# Reading a minibinder's interface with a MIP18-like protein

The target is a bacterial protein containing a MIP18 family-like domain, and the sequence used here may be just one domain of it. The binding site is built mostly from loops, which present aromatic and aliphatic side chains alongside threonines and acidic residues.

Target sequence: MREALREIIDPEIGLNVIQLGLIRNVRIEPDQVMIRMILTTPFCPYGPALIEMTRQKAEQALGIPAFIELGMEMWDFSMMEEGIDLGWGLY

Starting minibinder, 88 residues long: SVRARLERLFPRAMIDYRMRFLRRVIRQLRAGEPLSEVYLHAAEVEAQIARFLLRRARRHRYTTPRMQRLARVVDEAQDLLREVRAAQ

Predicted structure:
């Protein structure tokens, strides 16, 4: 599932939801997956689309219903995945 | 290419969105409007994202007059936000 979510690109920044650290918690149960997700800001115009694309991708990857819970954490650059080349080496 | 990827991050609509949002923040801060912590943080993040992308683009010699206008707005917003945070 985690690798599948790397396909979901935030068009504001040009990095995927995993690289940005937007996936805060994943709870996999036998018949559902609960994902707690945040956005870089609550005013991002791409927010609703990113949430729905993440939900759909998780469902496709696991074959069980996925639900997104919007987290309350404030996003910060330190939440980004280690080793991300800030020179935009998004290989 | 790196330049092509950078160009896709600066469509006119996104530059305009960032300028409109940050200019509104600037007006509210200059007016002394009490803003929520969530709103202030969102403003700080948006300015940081814009600055990060603009610096990256400049490093690769990609800049437009519209991007230069955005850079000035980002600088002003960051200055005011820093002042507000220092007063807390």
């Amino acid at each position: 599932m985690r690798e599948a979510l790397r396909e979901i690109i935030d068009p504001e920044i040009g990095l995927n939801v995993i690289q940005l650290g937007l996936i805060r918690n994943v709870r996999i149960e036998p018949d559902q997956v609960m994902i707690r997700m945040i956005l870089t800001t609550p005013f991002c115009p791409y927010g609703p689309a990113l949430i729905e694309m993440t939900r759909q991708k998780a469902e496709q990857a696991l074959g069980i219903p996925a639900f997104i819970e919007l987290g309350m954490e404030m996003w910060d650059f330190s939440m980004m995945e280690e080793g991300i080349d800030l020179g935009w080496g998004l290989y | 290419s790196v330049r092509a990827r950078l160009e896709r991050l600066f469509p006119r609509a996104m530059i305009d969105y960032r300028m409109r949002f940050l200019r509104r923040v600037i007006r509210q801060l200059r007016a002394g409007e009490p803003l929520s912590e969530v709103y202030l943080h969102a403003a700080e993040v948006e300015a940081q994202i814009a600055r990060f992308l603009l610096r990256r683009a400049r490093r690769h010699r990609y800049t437009t007059p519209r991007m230069q206008r955005l850079a000035r707005v980002v600088d002003e917003a960051q200055d005011l936000l820093r002042e507000v945070r220092a007063a807390q």

The binder is helical, and its second and third helices make most of the contacts. They face three main stretches of the target: the loop around Glu12 and Ile13, the loop from Thr40 to Tyr46, and the segment from Met74 to Phe77. Every structure and outcome here comes from computation, not from an assay.

Each mutant is made from the running best and compared with it, beginning with the starting design. All mutations are in the binder.

## The center of helix 3 and the neighboring helix 2

Binder Ala42, in helix 3, rests against target Thr41 and Phe43. What happens when A42N puts a polar amide there?

The mutation is computed to be unfavorable. The mutant cannot be placed reliably on the target, so its contacts are unknown. One plausible reason is that the amide gives up water beside the Phe43 ring without finding a hydrogen-bond partner in return.

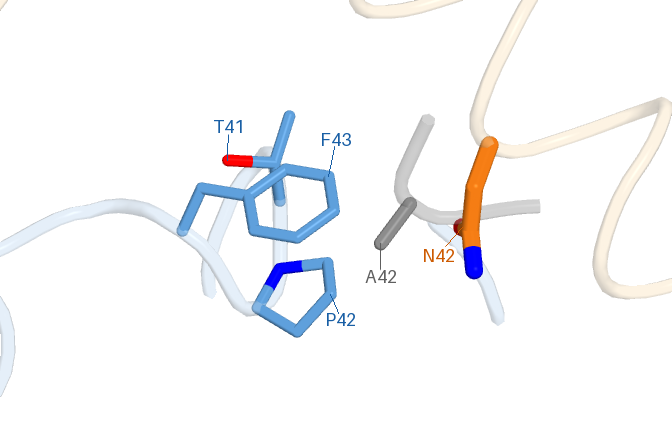
A42N is shown with target Thr41, Pro42 and Phe43, with the old side chain in gray, the new one in orange and target residues in blue. Throughout, dashed lines are the polar contacts of just the one model drawn; the discussion ignores those that don't recur across predictions.

One turn along the helix, binder Val45 nestles among target Thr40, Thr41 and Trp75. How does the design fare when V45G removes this side chain?

V45G is computed to be unfavorable, and the prediction settles on no trustworthy arrangement of the complex. Glycine probably leaves a gap where valine bridges two stretches of the target. Its flexible backbone may also destabilize the helix, and this mutant cannot separate the two effects.

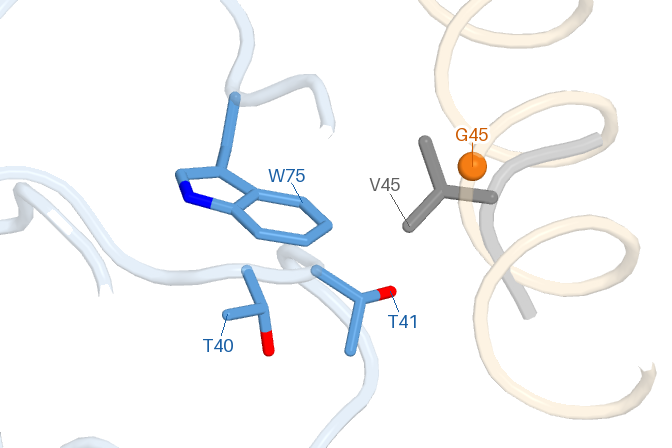
V45G is shown with target Thr40, Thr41 and Trp75.

In helix 2, binder Met14 lies against target Glu12. What follows when M14F trades its flexible chain for an aromatic ring?

The trade is computed to be unfavorable. With the binding geometry uncertain, no new contacts can be assigned. A rigid, wholly nonpolar ring may be a poor neighbor for the charged glutamate, and it has less freedom than methionine to adjust.

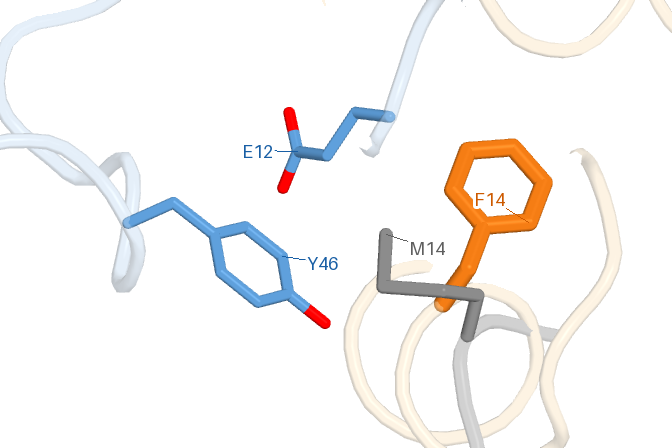
M14F is shown with target Glu12 and Tyr46.

Back in helix 3, A42L places a larger hydrocarbon where the binder's alanine meets target Thr41 and Phe43. What is the effect?

It is computed to be neutral, so alanine stays. Leucine keeps both contacts and adds target Pro42 as the binder shifts position. Binder Leu9 moves from target Ile13 to Pro11, while binder Met14 and Val38 reach target Pro45 and Met74, respectively. Since leucine is tolerated, asparagine's difficulty seems to be polarity more than size.

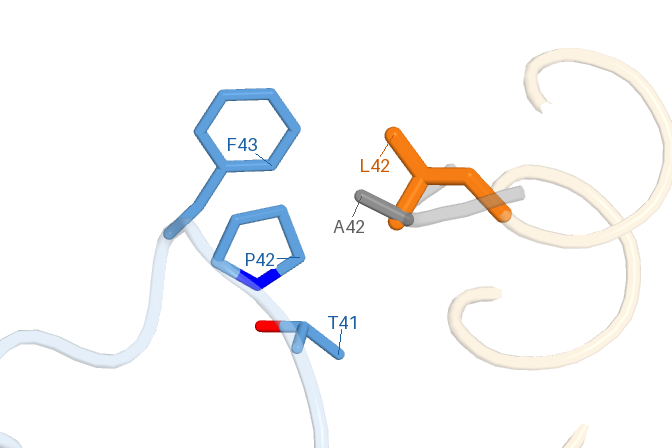
A42L is shown with target Thr41, Pro42 and Phe43.

## Helix 1 and the flanks of helix 3

Binder Glu37, early in helix 3, only grazes target Met74. Does reversing its charge with E37K matter?

The reversal is computed to be neutral and is not kept. Lysine finds no lasting partner on the target, although binder Leu53 settles against target Ile13 elsewhere. Position 37 probably lies too far toward the rim for its charge to count.

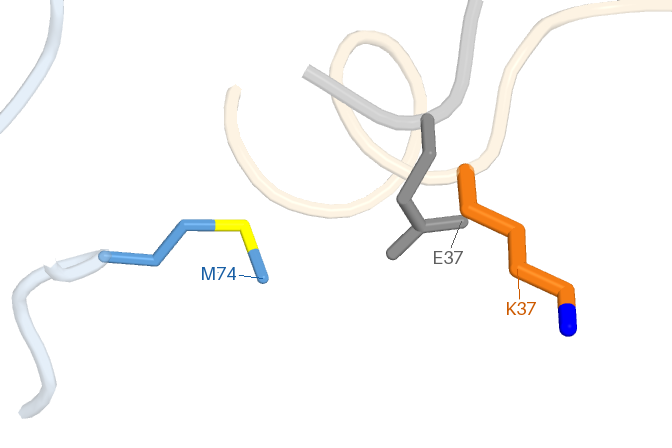
E37K is shown with target Met74.

In helix 1, binder Arg5 brushes target Tyr91. What comes of shortening it with R5A?

This mutation is computed to be neutral, and arginine remains. Alanine does not engage the target consistently, and binder Leu9 loses its contact with target Ile13. The arginine's glancing touch apparently contributes little.

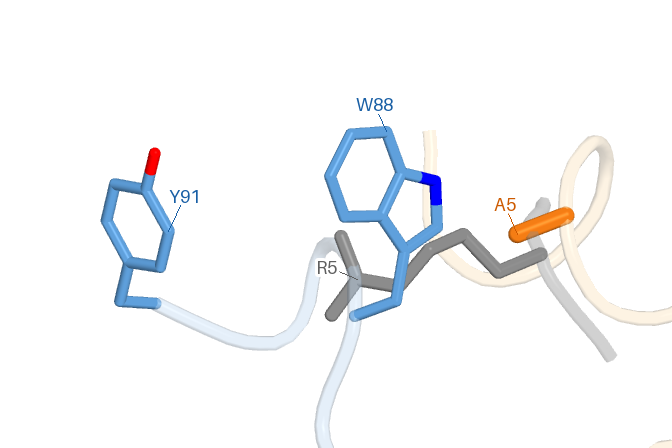
R5A is shown with target Trp88 and Tyr91.

Binder Leu53, late in helix 3, sits just within reach of target Glu12 and Ile13. How does the bulkier side chain of L53F perform?

It is computed to be unfavorable. No dependable placement of the binder emerges, so any explanation is tentative. The space beside this target loop may be the wrong shape for a broad, flat ring, even though leucine makes only light contact there.

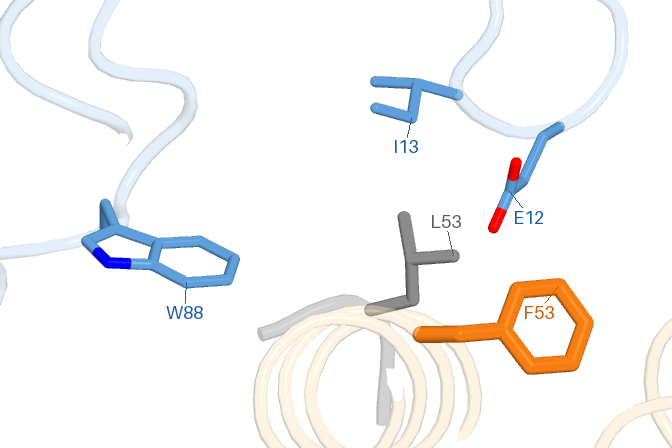
L53F is shown with target Glu12, Ile13 and Trp88.

E37Q removes the charge of binder Glu37, on the fringe of target Met74, while keeping nearly the same shape. What does that do?

The change is computed to be neutral and is left behind. Glutamine makes no persistent contact with the target. Negative, positive and uncharged side chains all perform similarly here, as expected of a position that mostly faces solvent.

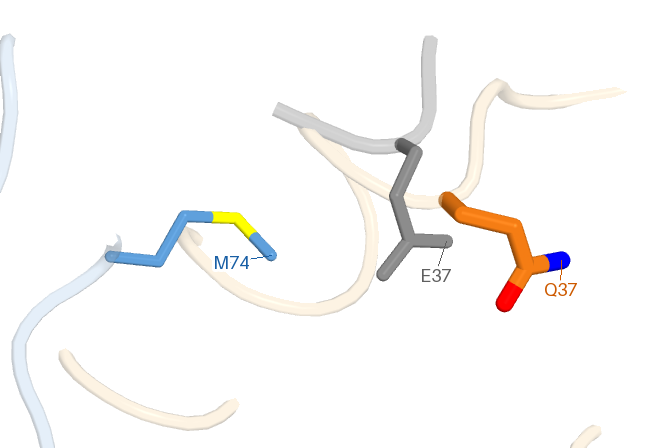
E37Q is shown with target Met74.

Binder His41, in helix 3, leans on target Met74 and hydrogen bonds to the backbone of target Trp75. How does the interface respond to H41D?

H41D is computed to be unfavorable, and the mutant's position on the target is left unresolved. Aspartate is shorter than histidine, has no ring to lay against methionine, and normally cannot donate a side-chain hydrogen bond. It may therefore fail at both of histidine's jobs. The starting design is still the running best.

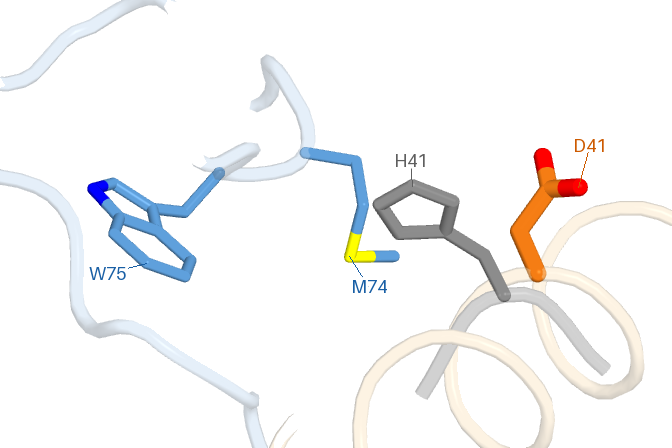
H41D is shown with target Met74 and Trp75.

## Helix 2 beside the target's Glu12

Binder Tyr17, in helix 2, makes only faint contact with target Phe43 and Pro45. What happens when Y17R substitutes a long, positively charged side chain?

The mutation is computed to be strongly favorable, and this mutant becomes the running best. Binder Arg17 forms a salt bridge with target Glu12, while binder Arg18 gives up its own bridge to that residue. Binder Leu53 also closes onto target Ile13. The gain probably comes from turning a marginal contact into a charge pair, perhaps with better geometry than position 18 offers alone.

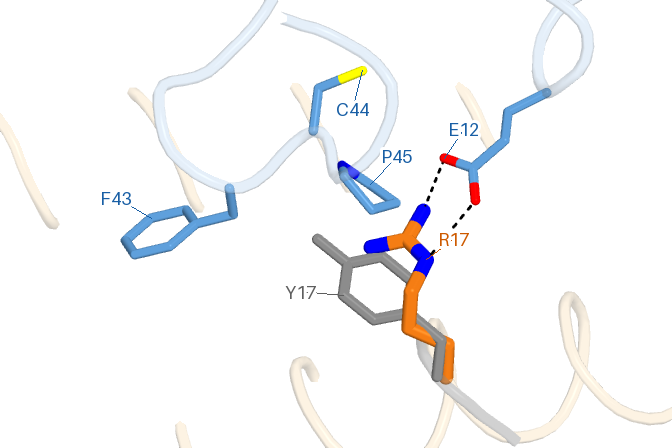
Y17R is shown with target Glu12, Phe43, Cys44 and Pro45.

Next door, binder Arg18 still hydrogen bonds to the backbone of target Glu12. With binder Arg17 in place, what does R18Y do?

R18Y is computed to be strongly unfavorable. Tyrosine makes its own hydrogen bond to Glu12, and binder Arg56 gains one to the backbone of target Ile13, but binder Leu9 pulls away from target Glu12, Ile13 and Gly14. Arginine's charge and backbone contact likely help seat this whole loop against the binder in a way the new hydrogen bonds do not.

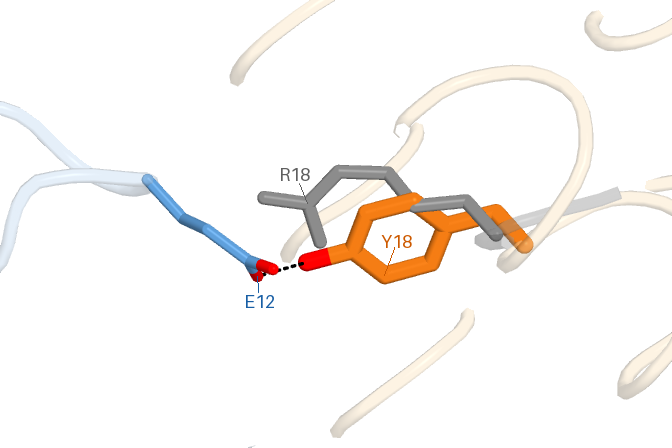
R18Y is shown with target Glu12.

## Nonpolar positions in helices 3 and 4

Binder Ile49, in helix 3, touches target Ile13, Trp75 and Phe77 in the running best. Does moving its branch point with I49L make a difference?

The swap is computed to be neutral, so isoleucine is retained. Leucine meets the same target residues, which suggests that this patch needs a hydrocarbon of about this size and is flexible about its branching.

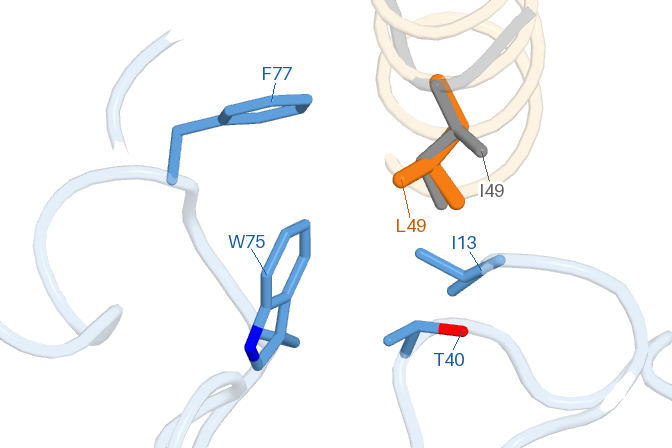
I49L is shown with target Ile13, Thr40, Trp75 and Phe77.

Binder Leu80 belongs to helix 4 and has no regular contact with the target. What is the result of trimming it with L80A?

The result is computed to be neutral, and the mutation is not carried forward. Alanine also stays clear of the target, so distance from the interface is the likely explanation. This outcome does not establish whether the binder's own fold is equally stable.

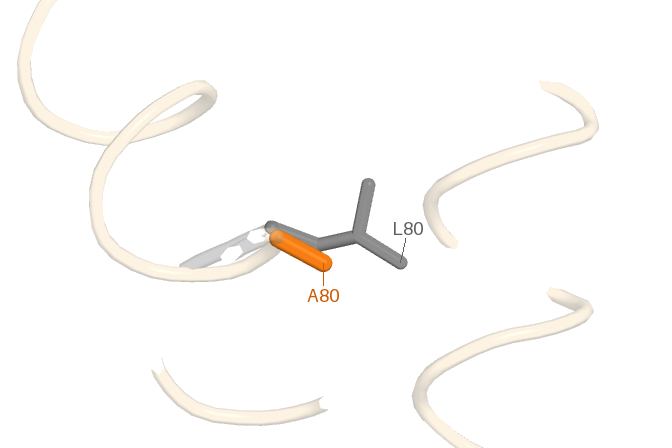
L80A is shown with no target residue close enough to be drawn.

## Helix 2 across the target's loops

Binder Met14 still rests against target Glu12. How does the running best fare when M14H introduces an imidazole ring?

M14H is computed to be strongly favorable and joins Y17R in the running best. Histidine fits against target Pro11, Glu12 and Tyr46 and hydrogen bonds to that tyrosine. Binder Arg17 gains a hydrogen bond to the backbone of target Phe43, and binder Arg18 lies against Glu12 and recovers its salt bridge. Binder Leu9, Ile49 and Phe52 lose contact with target Glu12, Trp75 and Leu15, respectively.

A compact polar ring seems suited to linking the two target loops. Phenylalanine cannot make the same hydrogen bond, though M14F is tested without Y17R, so the comparison is imperfect.

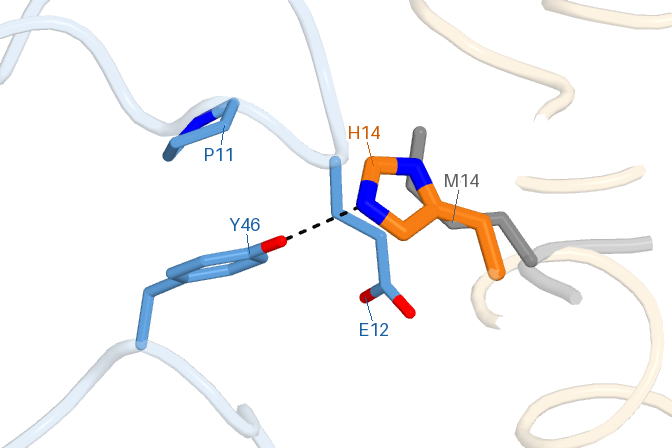
M14H is shown with target Pro11, Glu12 and Tyr46.

Farther along helix 2, binder Phe21 meets target Phe43. What follows when F21W enlarges the binder's ring?

The enlargement is computed to be strongly unfavorable. Tryptophan still touches Phe43, but binder His14 no longer packs against target Tyr46. Binder Arg17 loses its hydrogen bond to the Phe43 backbone while gaining packing against target Glu12. The extra bulk probably disturbs the fit of neighboring residues along the helix.

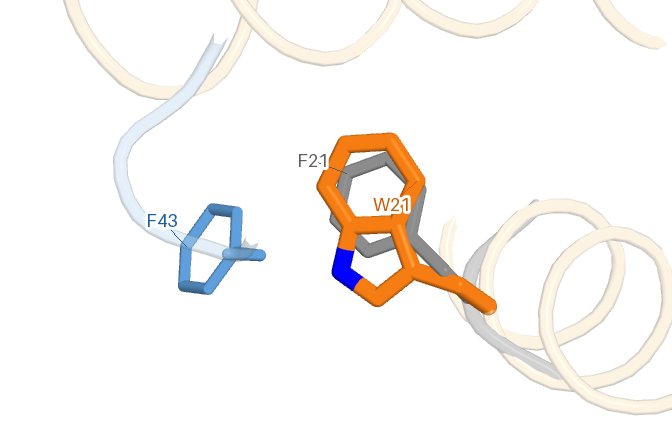
F21W is shown with target Phe43.

## The C-terminal part of helix 3

Binder Arg56 now lies against target Leu90. What happens when R56K keeps the positive charge on a shorter side chain?

This exchange is computed to be neutral, and arginine stays. Lysine only skims target Trp88, while binder Ile49 regains contact with target Trp75. Either the Leu90 contact is worth little or the changes offset each other.

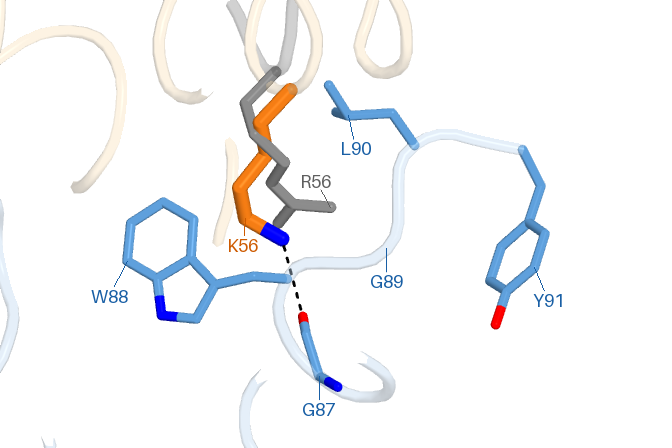
R56K is shown with target Gly87, Trp88, Gly89, Leu90 and Tyr91.

Binder Leu53 sits more firmly against target Ile13 than it does in the starting design. How does L53F fare in the presence of Y17R/M14H?

Here it is computed to be strongly unfavorable. Phenylalanine keeps the Ile13 contact, but binder Leu9, Arg18 and Ile49 lose their packing against target Ile13, Glu12 and Phe77, respectively. The ring may act as a wedge that loosens the surrounding interface, which would also fit its effect in the starting design.

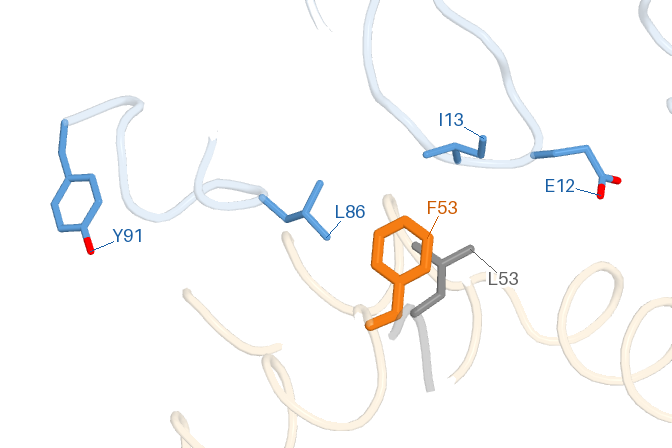
L53F is shown with target Glu12, Ile13, Leu86 and Tyr91.

L53S instead puts a small, polar side chain where binder Leu53 meets target Ile13. What is the outcome?

Serine is computed to be unfavorable. It scarcely reaches target Glu12 and Ile13, although binder Ile49 picks up target Trp75 and binder Phe52 picks up target Leu15 and Phe77. Those gains apparently do not repay the lost nonpolar contact. Taken with L53F, this suggests that position 53 suits a medium-sized aliphatic side chain.

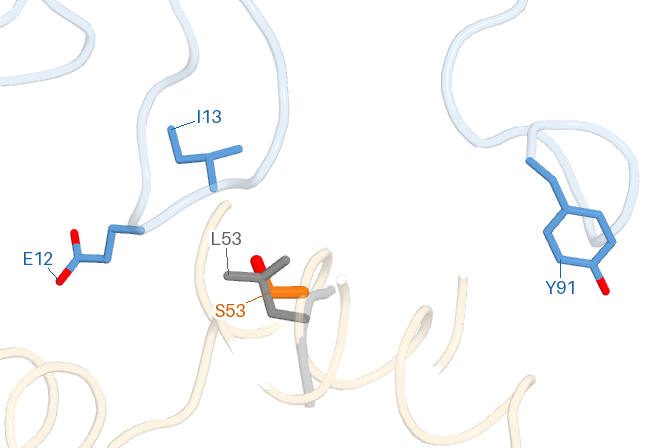
L53S is shown with target Glu12, Ile13 and Tyr91.

## The whole interface

The overall best is Y17R/M14H. Relative to the starting design, the pair of mutations is computed to be strongly favorable, and the interface is predicted with confidence.

Final sequence: SVRARLERLFPRAHIDRRMRFLRRVIRQLRAGEPLSEVYLHAAEVEAQIARFLLRRARRHRYTTPRMQRLARVVDEAQDLLREVRAAQ

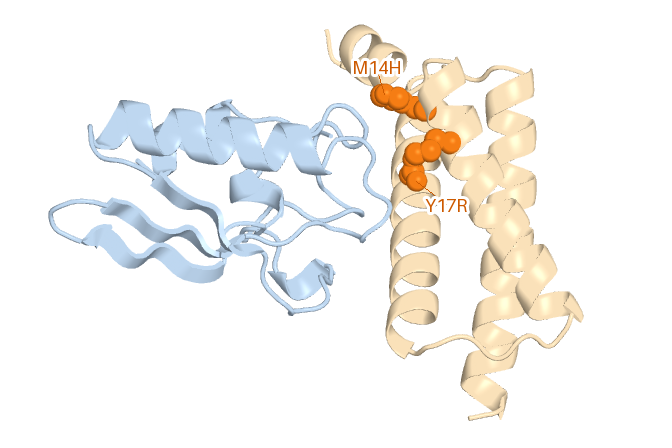
The final complex is shown with the target in pale blue, the binder in pale orange and the Y17R/M14H side chains as orange spheres.

The predictions favor a polar, positively charged patch on helix 2 facing target Glu12. Binder Arg17 and Arg18 both pair with that glutamate and hydrogen bond to the target's backbone, while binder His14 links its loop to target Tyr46. Beside this patch, phenylalanine at binder position 21 suits target Phe43.

Along helix 3, they favor closely fitted, mostly nonpolar side chains: alanine or leucine at 42 against target Thr41 and Phe43, valine at 45 against target Thr41 and Trp75, isoleucine or leucine at 49 against target Ile13 and Phe77, and leucine at 53 against target Ile13. Binder His41 adds packing with target Met74 and a hydrogen bond to the backbone of target Trp75. Binder Glu46 hydrogen bonds to target Thr41, but its importance is untested. Binder positions 5, 37, 56 and 80 tolerate the mutations tried without gaining from them.

The changes to avoid in the binder, according to the predictions, are bulky aromatic replacements at 14, 18, 21 and 53, aspartate at 41, glycine at 45, and small polar residues such as asparagine at 42 or serine at 53.